A bacterial cell wall hydrolase and the antibody chains that face it

The most distinctive residue of this site is an arginine on an exposed loop of the target, a cell wall hydrolase from a Nitrospirales bacterium. It carries a positive charge beside a largely greasy helical surface, so a binder must satisfy both. The binder here was an antibody Fv, with a heavy chain (HC) and a light chain (LC). Structures and binding effects alike were computed, not measured, and whether any of these designs binds is unknown.

Target sequence: MPLQMIHPKDSTHSDDTLAALTIYLEARGESFAGKLAVAAVIRNRMTHKYHSDGTVKGTVLRAKQFEPWMGRNPEEVKFDQTNRIMQESLLAWRLVQDGRKVVDGAVLFYNPQLVKTPRWAQVNRKVAKIGGHEFFNKHTI
Starting binder sequence: VH: EVQLVESGGGLVQPGGSLRLSCAASEFTISKYSMSWVRQAPGKGLEWVSVIHFFGFTNYADSVKGRFTISRDNSKNTLYLQMNSLRAEDTGVYYCARSRYLAMDYWGQGTLVTVSS VL: DIQMTQSPSSLSASVGDRVTITCQASQDVVKFLNWYQQKPGKAPKLLIFDADELHTGVPSRFSASGSGTDFTFTISSLQPEDIATYYCHQFATLLWTFGQGTRLEIK

This is the structural model for those sequences.
Amino acid sequence: MPLQMIHPKDSTHSDDTLAALTIYLEARGESFAGKLAVAAVIRNRMTHKYHSDGTVKGTVLRAKQFEPWMGRNPEEVKFDQTNRIMQESLLAWRLVQDGRKVVDGAVLFYNPQLVKTPRWAQVNRKVAKIGGHEFFNKHTI
Amino acid sequence: EVQLVESGGGLVQPGGSLRLSCAASEFTISKYSMSWVRQAPGKGLEWVSVIHFFGFTNYADSVKGRFTISRDNSKNTLYLQMNSLRAEDTGVYYCARSRYLAMDYWGQGTLVTVSS
Amino acid sequence: DIQMTQSPSSLSASVGDRVTITCQASQDVVKFLNWYQQKPGKAPKLLIFDADELHTGVPSRFSASGSGTDFTFTISSLQPEDIATYYCHQFATLLWTFGQGTRLEIK
């Protein structure tokens, strides 16, 4: 798949808001620990350039990588900035950016209650299960 | 050295108000999560409130609606405004700095007594 | 709210003894659990964070383990200065809770 960067005005959200919104939509039913783990996957992808150009936008909006944005424009998603779950998601993102570590170097996750086991989950090392989500590292070195 | 110094405790009647202060030195409070933790006489620790480095706050259910955590970054000072005080609010109030949600520095505490 | 239950509530031990304190969470807290020490008349002090990570400057006789709901705190060889009350603290939710505390005394 070609890298689909949303054009220069693809989102008016700040990077922090977009990351938090992604975490919110991926993990709204998870504990704070689960939100922190999803945040860590976003950061790990940016650090390792795994399906990422190193930017928040080039990570979370990358085609077919994050379920909330498959077929959906972030500008079309309504959310309440003061929502407690959005605030928890922002906190998780800011802690990870500040160096908080969780789920080792995981770059992949899924919820086995919601989707069939992906082939990559069969061949990569699971490094954690937090709430309903299982987390995997593509690389172990 | 990192220091946290609480003040503003005292004797107050039920229904009254107090404002606690926590003066911080040797670090910038706006770069950390800052918490209040209290301890009733002879009892264990009870978390009261936190203000995170971007201003997001959480409160224990027992104080929500009555207590307000805030900070003044220009004075490097954390506050706890306590309204509608009850006898069960009696205790020593500590402020604490959190690093990655672990409270790594604590003040000496200030005593609040709510009694008729 | 997640309830944190410590066992025992108090204990006495001799210098040199191995001491074990447990903490049980009412819900899965993963490894989002800290241990604090509070000596008589003093403020609490962080000993262990993230269930098993020793805080800087804490003596190596202190250790901890666990994940999920069951956590253990250990002093491998009790020293006189370890007289204190010990608390576990969960932060897996943003409504933080402490255990009721375990008071440790020297025989």
């Amino acid at each position: 798949m070609p890298l689909q960067m949303i054009h220069p005005k693809d989102s008016t959200h700040s990077d922090d808001t977009l990351a938090a919104l992604t975490i919110y939509l991926e993990a709204r039913g998870e504990s704070f620990a689960g939100k922190l783990a999803v945040a860590a996957v976003i950061r790990n992808r940016m650090t390792h350039k795994y399906h990422s150009d190193g930017t928040v936008k080039g990570t979370v909006l990358r085609a077919k990588q994050f379920e909330p944005w498959m077929g959906r424009n972030p500008e079309e998603v309504k959310f309440d900035q003061t929502n407690r779950i959005m605030q928890e998601s922002l906190l998780a993102w800011r802690l990870v950016q500040d160096g908080r570590k969780v789920v080792d170097g995981a770059v992949l996750f899924y919820n086995p209650q919601l989707v069939k086991t992906p082939r990559w989950a069969q061949v990569n090392r699971k490094v954690a299960k937090i709430g309903g989500h299982e987390f995997f590292n593509k690389h172990t070195i | 050295e990192v220091q946290l110094v609480e003040s503003g405790g005292g004797l107050v009647q039920p229904g009254g108000s107090l404002r606690l202060s926590c003066a911080a030195s040797e670090f910038t409070i706006s770069k950390y999560s800052m918490s209040w933790v209290r301890q009733a006489p002879g009892k264990g620790l009870e978390w009261v409130s936190v203000i995170h480095f971007f201003g997001f706050t959480n409160y224990a259910d027992s104080v929500k609606g009555r207590f307000t955590i805030s900070r003044d970054n220009s004075k490097n000072t954390l506050y706890l405004q306590m309204n509608s005080l009850r006898a069960e609010d009696t205790g020593v109030y500590y402020c604490a700095r959190s690093r990655y949600l672990a409270m790594d520095y604590w003040g000496q505490g200030t005593l609040v007594t709510v009694s008729s | 709210d997640i309830q944190m239950t410590q066992s025992p509530s108090s204990l006495s031990a001799s210098v040199g003894d191995r001491v074990t304190i447990t903490c049980q969470a009412s819900q899965d807290v993963v490894k989002f659990l800290n241990w604090y020490q509070q000596k008589p008349g003093k403020a609490p002090k962080l000993l262990i964070f993230d269930a098993d990570e020793l805080h800087t400057g804490v003596p190596s006789r202190f250790s901890a383990s666990g994940s999920g709901t069951d956590f253990t705190f250990t002093i491998s060889s009790l020293q006189p200065e370890d007289i204190a009350t010990y608390y576990c603290h969960q932060f897996a939710t943003l409504l933080w809770t402490f255990g009721q505390g375990t008071r440790l005394e020297i025989k």

Numbering runs sequentially along each chain shown, not by an antibody scheme. The arginine is target Arg100. In the starting model, LC Asp50 formed a salt bridge with it, LC Phe91 packed against it, and HC Tyr100 both packed on it and hydrogen-bonded to it through its backbone. On the helices, HC Phe53, Phe54 and Phe56 from CDR-H2 gathered around target Leu91, while HC Leu101 and LC Leu94 reached target Phe32. LC Val30 and Phe32 covered the far edge, near target Ile130 and Ala33. Each variant below was compared with the parent sequence, meaning the best predicted design up to that point.

The predicted change in binding for LC lysine 31 to asparagine was a large decrease. Lys31 sat in CDR-L1 and had no lasting contact with the target, and the variant gave no dependable placement for Asn31. The contacts therefore did not explain the loss. The parent sequence stayed as it was.

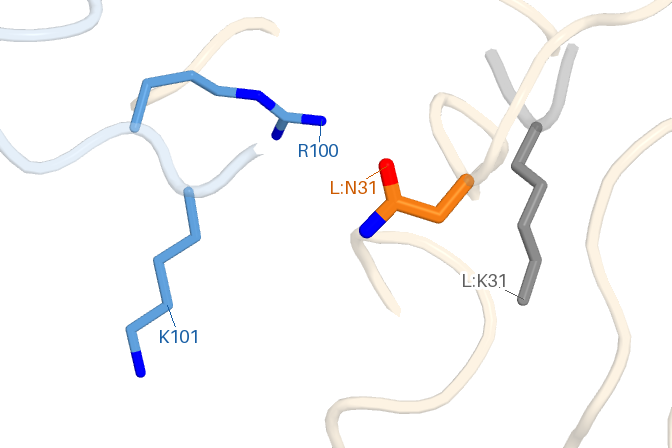
LC lysine 31 to asparagine, with the old side chain in gray, the new one in orange and target Arg100 and Lys101 in blue. Dashes in these pictures mark polar contacts in a single prediction; only those that persist from model to model count as bonds in the text.

When LC phenylalanine 91 to leucine was put into the binder, predicted affinity for the target fell sharply. Phe91, in CDR-L3, had packed on target Arg100; Leu91 could not be placed with confidence. A likely reason is the loss of the aromatic ring, a good partner for an arginine side chain. The mutation was dropped.

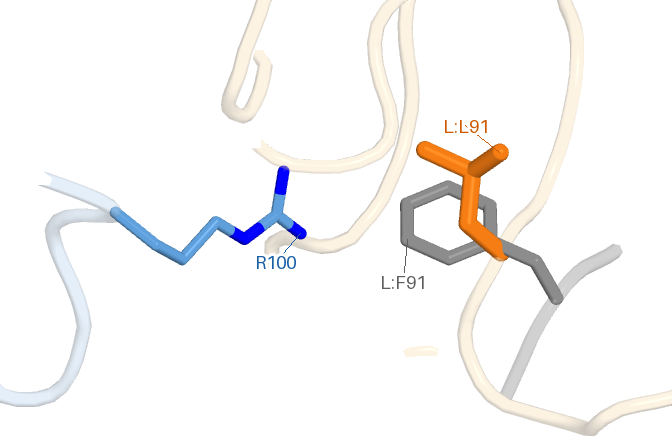
LC phenylalanine 91 to leucine, beside target Arg100.

When LC leucine 94 to glycine was applied, contact with the target was predicted to weaken greatly. Leu94, also in CDR-L3, had packed on target Phe32, Glu88 and Leu91. Glycine has no side chain to fill that space, which probably accounts for the loss, although the variant's own interface was not reliably modelled. The parent sequence kept its leucine.

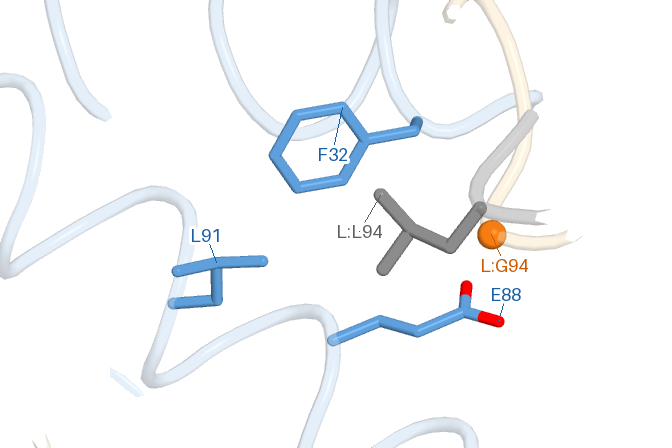
LC leucine 94 to glycine, laid onto the pose of the earlier design, with target Phe32, Glu88 and Leu91.

The effect of LC leucine 94 to glutamate on predicted binding was strongly detrimental. The same three target residues had surrounded Leu94, and again no trustworthy position emerged for the replacement. Glutamate is long enough to fill space, but it would have brought a negative charge to a greasy patch next to the negative target Glu88, a plausible cause of the drop. Leucine remained in the parent sequence.

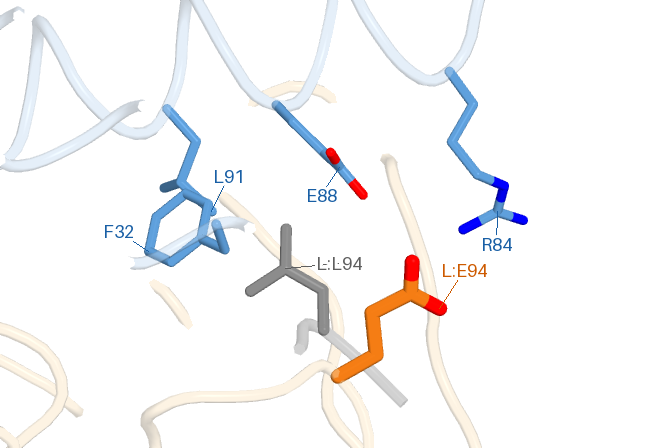
LC leucine 94 to glutamate, with target Phe32, Arg84, Glu88 and Leu91.

Binding-wise, the LC phenylalanine 91 to methionine variant was predicted to be badly impaired. Methionine is flexible and greasy but, like leucine, lacks a ring to set against target Arg100, and its position was left unsettled by the model. Taken with the leucine variant, this suggests that aromaticity, rather than greasiness alone, mattered here. Phe91 was retained.

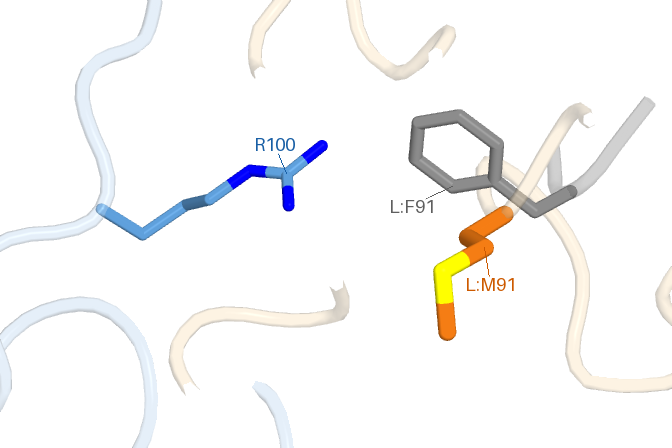
LC phenylalanine 91 to methionine, beside target Arg100.

The complex between the target and the HC glycine 55 to asparagine variant was predicted to bind more tightly than the parent sequence. Position 55 lies in CDR-H2, between the phenylalanines at 54 and 56. Neither Gly55 nor Asn55 held a steady contact with the target, so the contacts offered no reason for the gain. Asn55 was carried into the parent sequence.

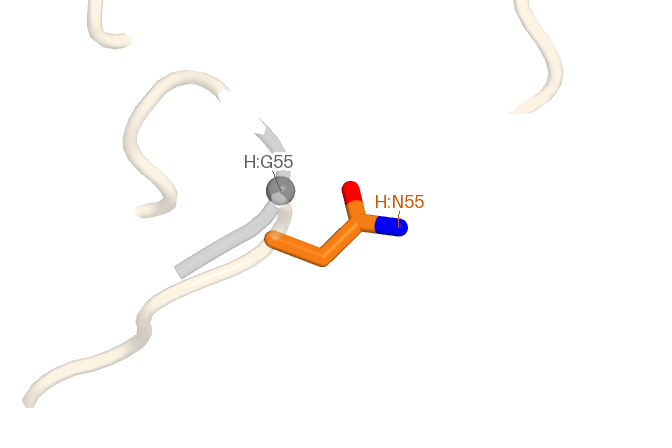
HC glycine 55 to asparagine, with no target residue close enough to be drawn.

For three mutations made together, HC methionine 103 to leucine, LC lysine 31 to asparagine and LC alanine 92 to phenylalanine, the predicted change in binding was an increase. HC position 103, in CDR-H3, and LC position 31 made no steady target contact before or after. In CDR-L3, Ala92 had offered only backbone hydrogen bonds, to target Phe32 and Ala33. Phe92 kept the one to Ala33 and added packing on target Ser31, Ala33 and Ile130, while nearby LC Phe32 gained Ile130 and lost Leu36. The larger greasy surface at 92 may have helped, but no variant isolated it. LC lysine 31 to asparagine had looked harmful alone in the starting design, so its share here is unclear. All three mutations joined the parent sequence.

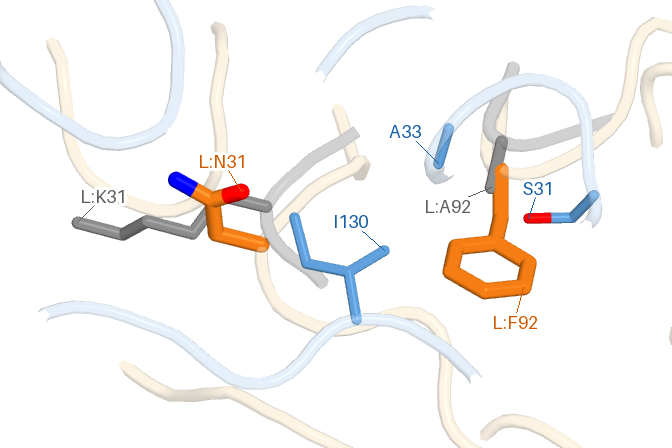
LC alanine 92 to phenylalanine and LC lysine 31 to asparagine, with target Ser31, Ala33 and Ile130.

When LC glutamate 53 to lysine was put into the binder, predicted affinity for the target rose. The mutation reversed a charge in CDR-L2, the loop that also holds Asp50. Neither side chain kept a steady contact with the target, so the benefit could not be traced to the interface. Lys53 entered the parent sequence.

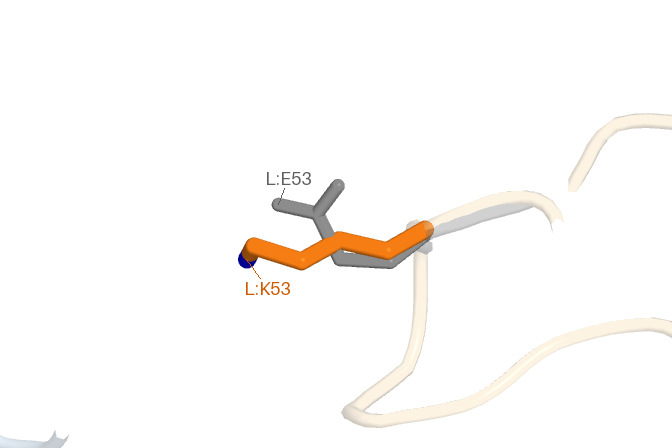
LC glutamate 53 to lysine, with no target residue close enough to be drawn.

When HC leucine 101 to tyrosine was applied, contact with the target was predicted to weaken greatly. Leu101, in CDR-H3, had packed on target Phe32 and Leu95, and Tyr101 found no convincing place. Tyrosine is bulkier and carries a polar hydroxyl, and either property could have suited this greasy spot poorly. The parent sequence kept Leu101.

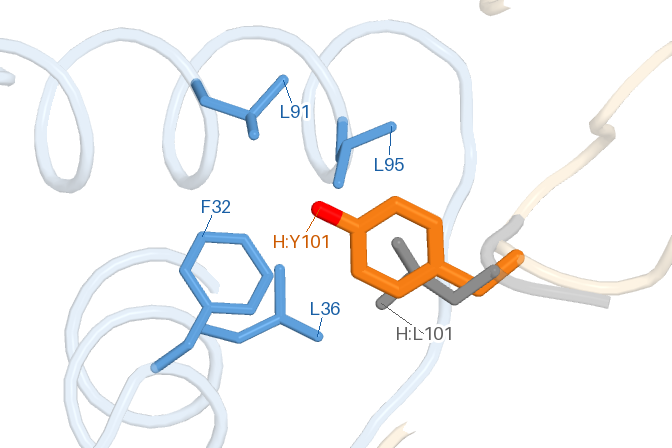
HC leucine 101 to tyrosine, with target Phe32, Leu36, Leu91 and Leu95.

The effect of HC phenylalanine 56 to proline on predicted binding was strongly detrimental. Phe56, in CDR-H2, had spread over target Arg84, Gln87, Glu88 and Leu91; Pro56 held none of them steadily. The smaller, non-aromatic side chain probably could not cover the same surface. Phe56 stayed.

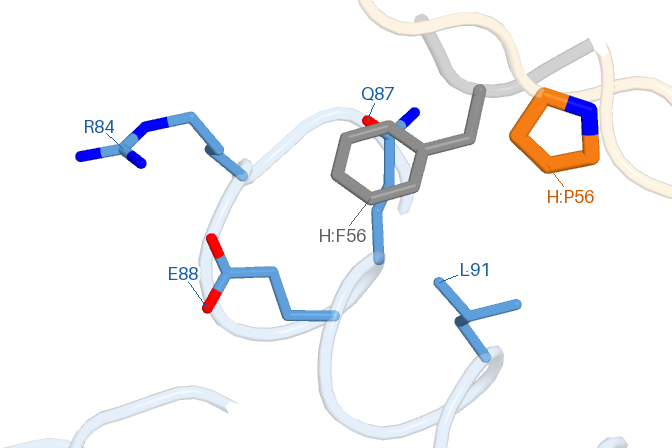
HC phenylalanine 56 to proline, with target Arg84, Gln87, Glu88 and Leu91.

Binding-wise, the variant combining HC asparagine 55 to aspartate, HC phenylalanine 56 to valine and LC phenylalanine 91 to leucine was predicted to be badly impaired. In the parent sequence, Asn55 only grazed target Met1 and LC Phe91 only brushed Arg100, whereas HC Phe56 packed broadly. None of the three replacements was placed reliably. Losing two aromatic rings may have contributed, but the combination cannot divide the blame. None of the mutations was kept.

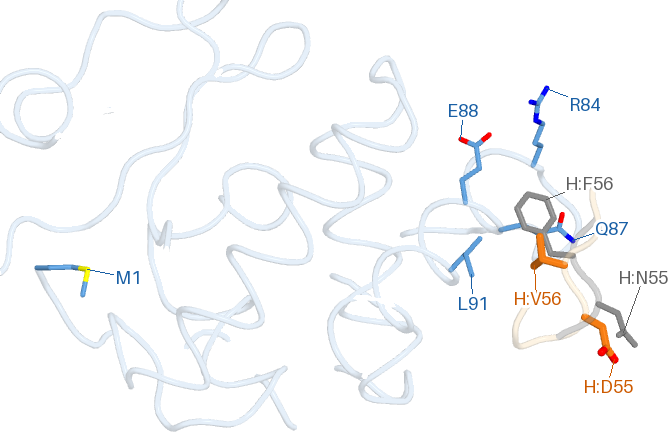
HC phenylalanine 56 to valine and HC asparagine 55 to aspartate, with target Met1, Arg84, Gln87, Glu88 and Leu91.

The complex between the target and the variant carrying HC phenylalanine 53 to glycine, HC tyrosine 100 to leucine and LC valine 30 to threonine was predicted to bind about as tightly as the parent sequence. Gly53 gave up packing on target Leu91, Arg94 and Leu95. Leu100 lost the side-chain hydrogen bond to the backbone of Asp98, but kept its packing on Asp98, Gly99 and Arg100 and its backbone hydrogen bond to Arg100. Thr30 still packed on Ile130. Elsewhere, HC Phe54 gained Arg94, LC Phe91 packed on Arg100, and LC Phe32 exchanged Ile130 for Leu36. These gains may have offset the losses. The parent sequence did not change.

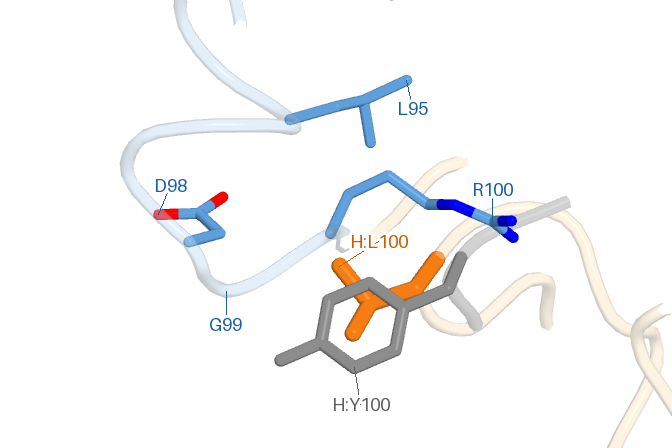
HC tyrosine 100 to leucine, with target Leu95, Asp98, Gly99 and Arg100.

For HC phenylalanine 53 to proline, HC phenylalanine 56 to proline and HC tyrosine 100 to histidine together, the predicted change in binding was a decrease. Pro53 lost its steady contacts, and Pro56 kept only Gln87. His100 held on well, bonding to both the backbone and side chain of target Asp98 and keeping the backbone bond to Arg100. The lost aromatic cover in CDR-H2 is the likelier cause, though the mutations were not separated. The parent sequence stood.

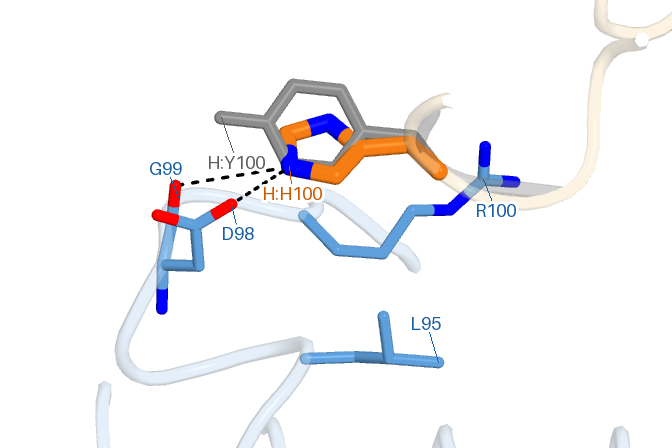
HC tyrosine 100 to histidine, with target Leu95, Asp98, Gly99 and Arg100.

When HC tyrosine 100 to asparagine was put into the binder, predicted affinity for the target held roughly level. Asn100 lost the contacts with Asp98 and Gly99 but kept packing on Arg100 and the backbone hydrogen bond to it. That backbone bond does not depend on the tyrosine side chain, which may explain the tolerance. Tyr100 was left in place.

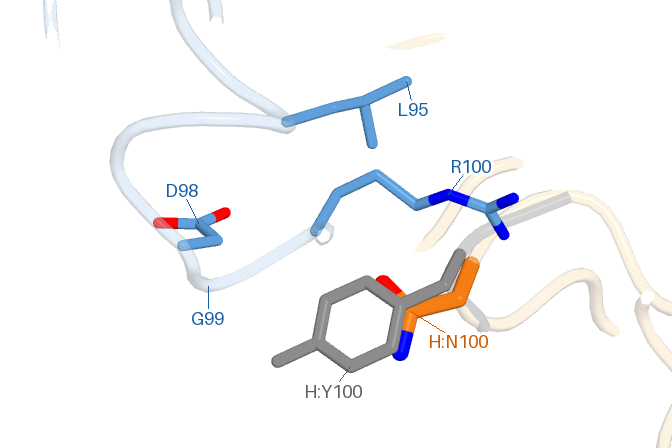
HC tyrosine 100 to asparagine, with target Leu95, Asp98, Gly99 and Arg100.

The best predicted design was therefore the parent sequence holding HC Asn55 and Leu103 and LC Asn31, Lys53 and Phe92. It was predicted to bind far better than the starting design.

Final binder sequence: VH: EVQLVESGGGLVQPGGSLRLSCAASEFTISKYSMSWVRQAPGKGLEWVSVIHFFNFTNYADSVKGRFTISRDNSKNTLYLQMNSLRAEDTGVYYCARSRYLALDYWGQGTLVTVSS VL: DIQMTQSPSSLSASVGDRVTITCQASQDVVNFLNWYQQKPGKAPKLLIFDADKLHTGVPSRFSASGSGTDFTFTISSLQPEDIATYYCHQFFTLLWTFGQGTRLEIK

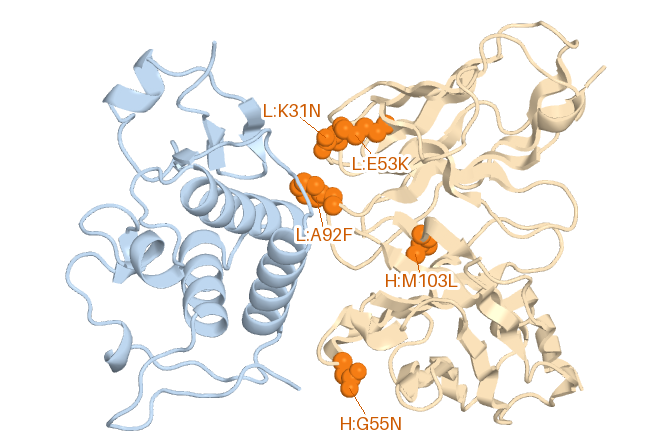
The whole final complex, with the target in pale blue, the binder in pale orange and the side chains that differ from the start as orange spheres.

For this target, the predictions favor a greasy, well-filled interface anchored at one charged loop. LC position 94 calls for a greasy side chain such as leucine; glycine and glutamate both fared badly. HC position 101 also favors leucine over tyrosine. HC position 56 favors phenylalanine, since proline alone cost much, and valine and proline also appeared in weaker combinations. LC position 91 favors an aromatic residue near target Arg100, because leucine and methionine were poor substitutes. LC Asp50, never varied, supplies a negative charge to that arginine and is sensibly kept. A large aromatic residue at LC position 92 is promising but was tested only alongside other mutations. HC position 100 looks more forgiving, provided the backbone bond to Arg100 survives, and HC position 53 may be too, though it was changed only in combinations. The gains from HC Asn55 and LC Lys53 are worth keeping, but the contacts do not explain them. What to avoid is a small or charged residue in the greasy center, or the loss of an aromatic ring at HC 56 or LC 91.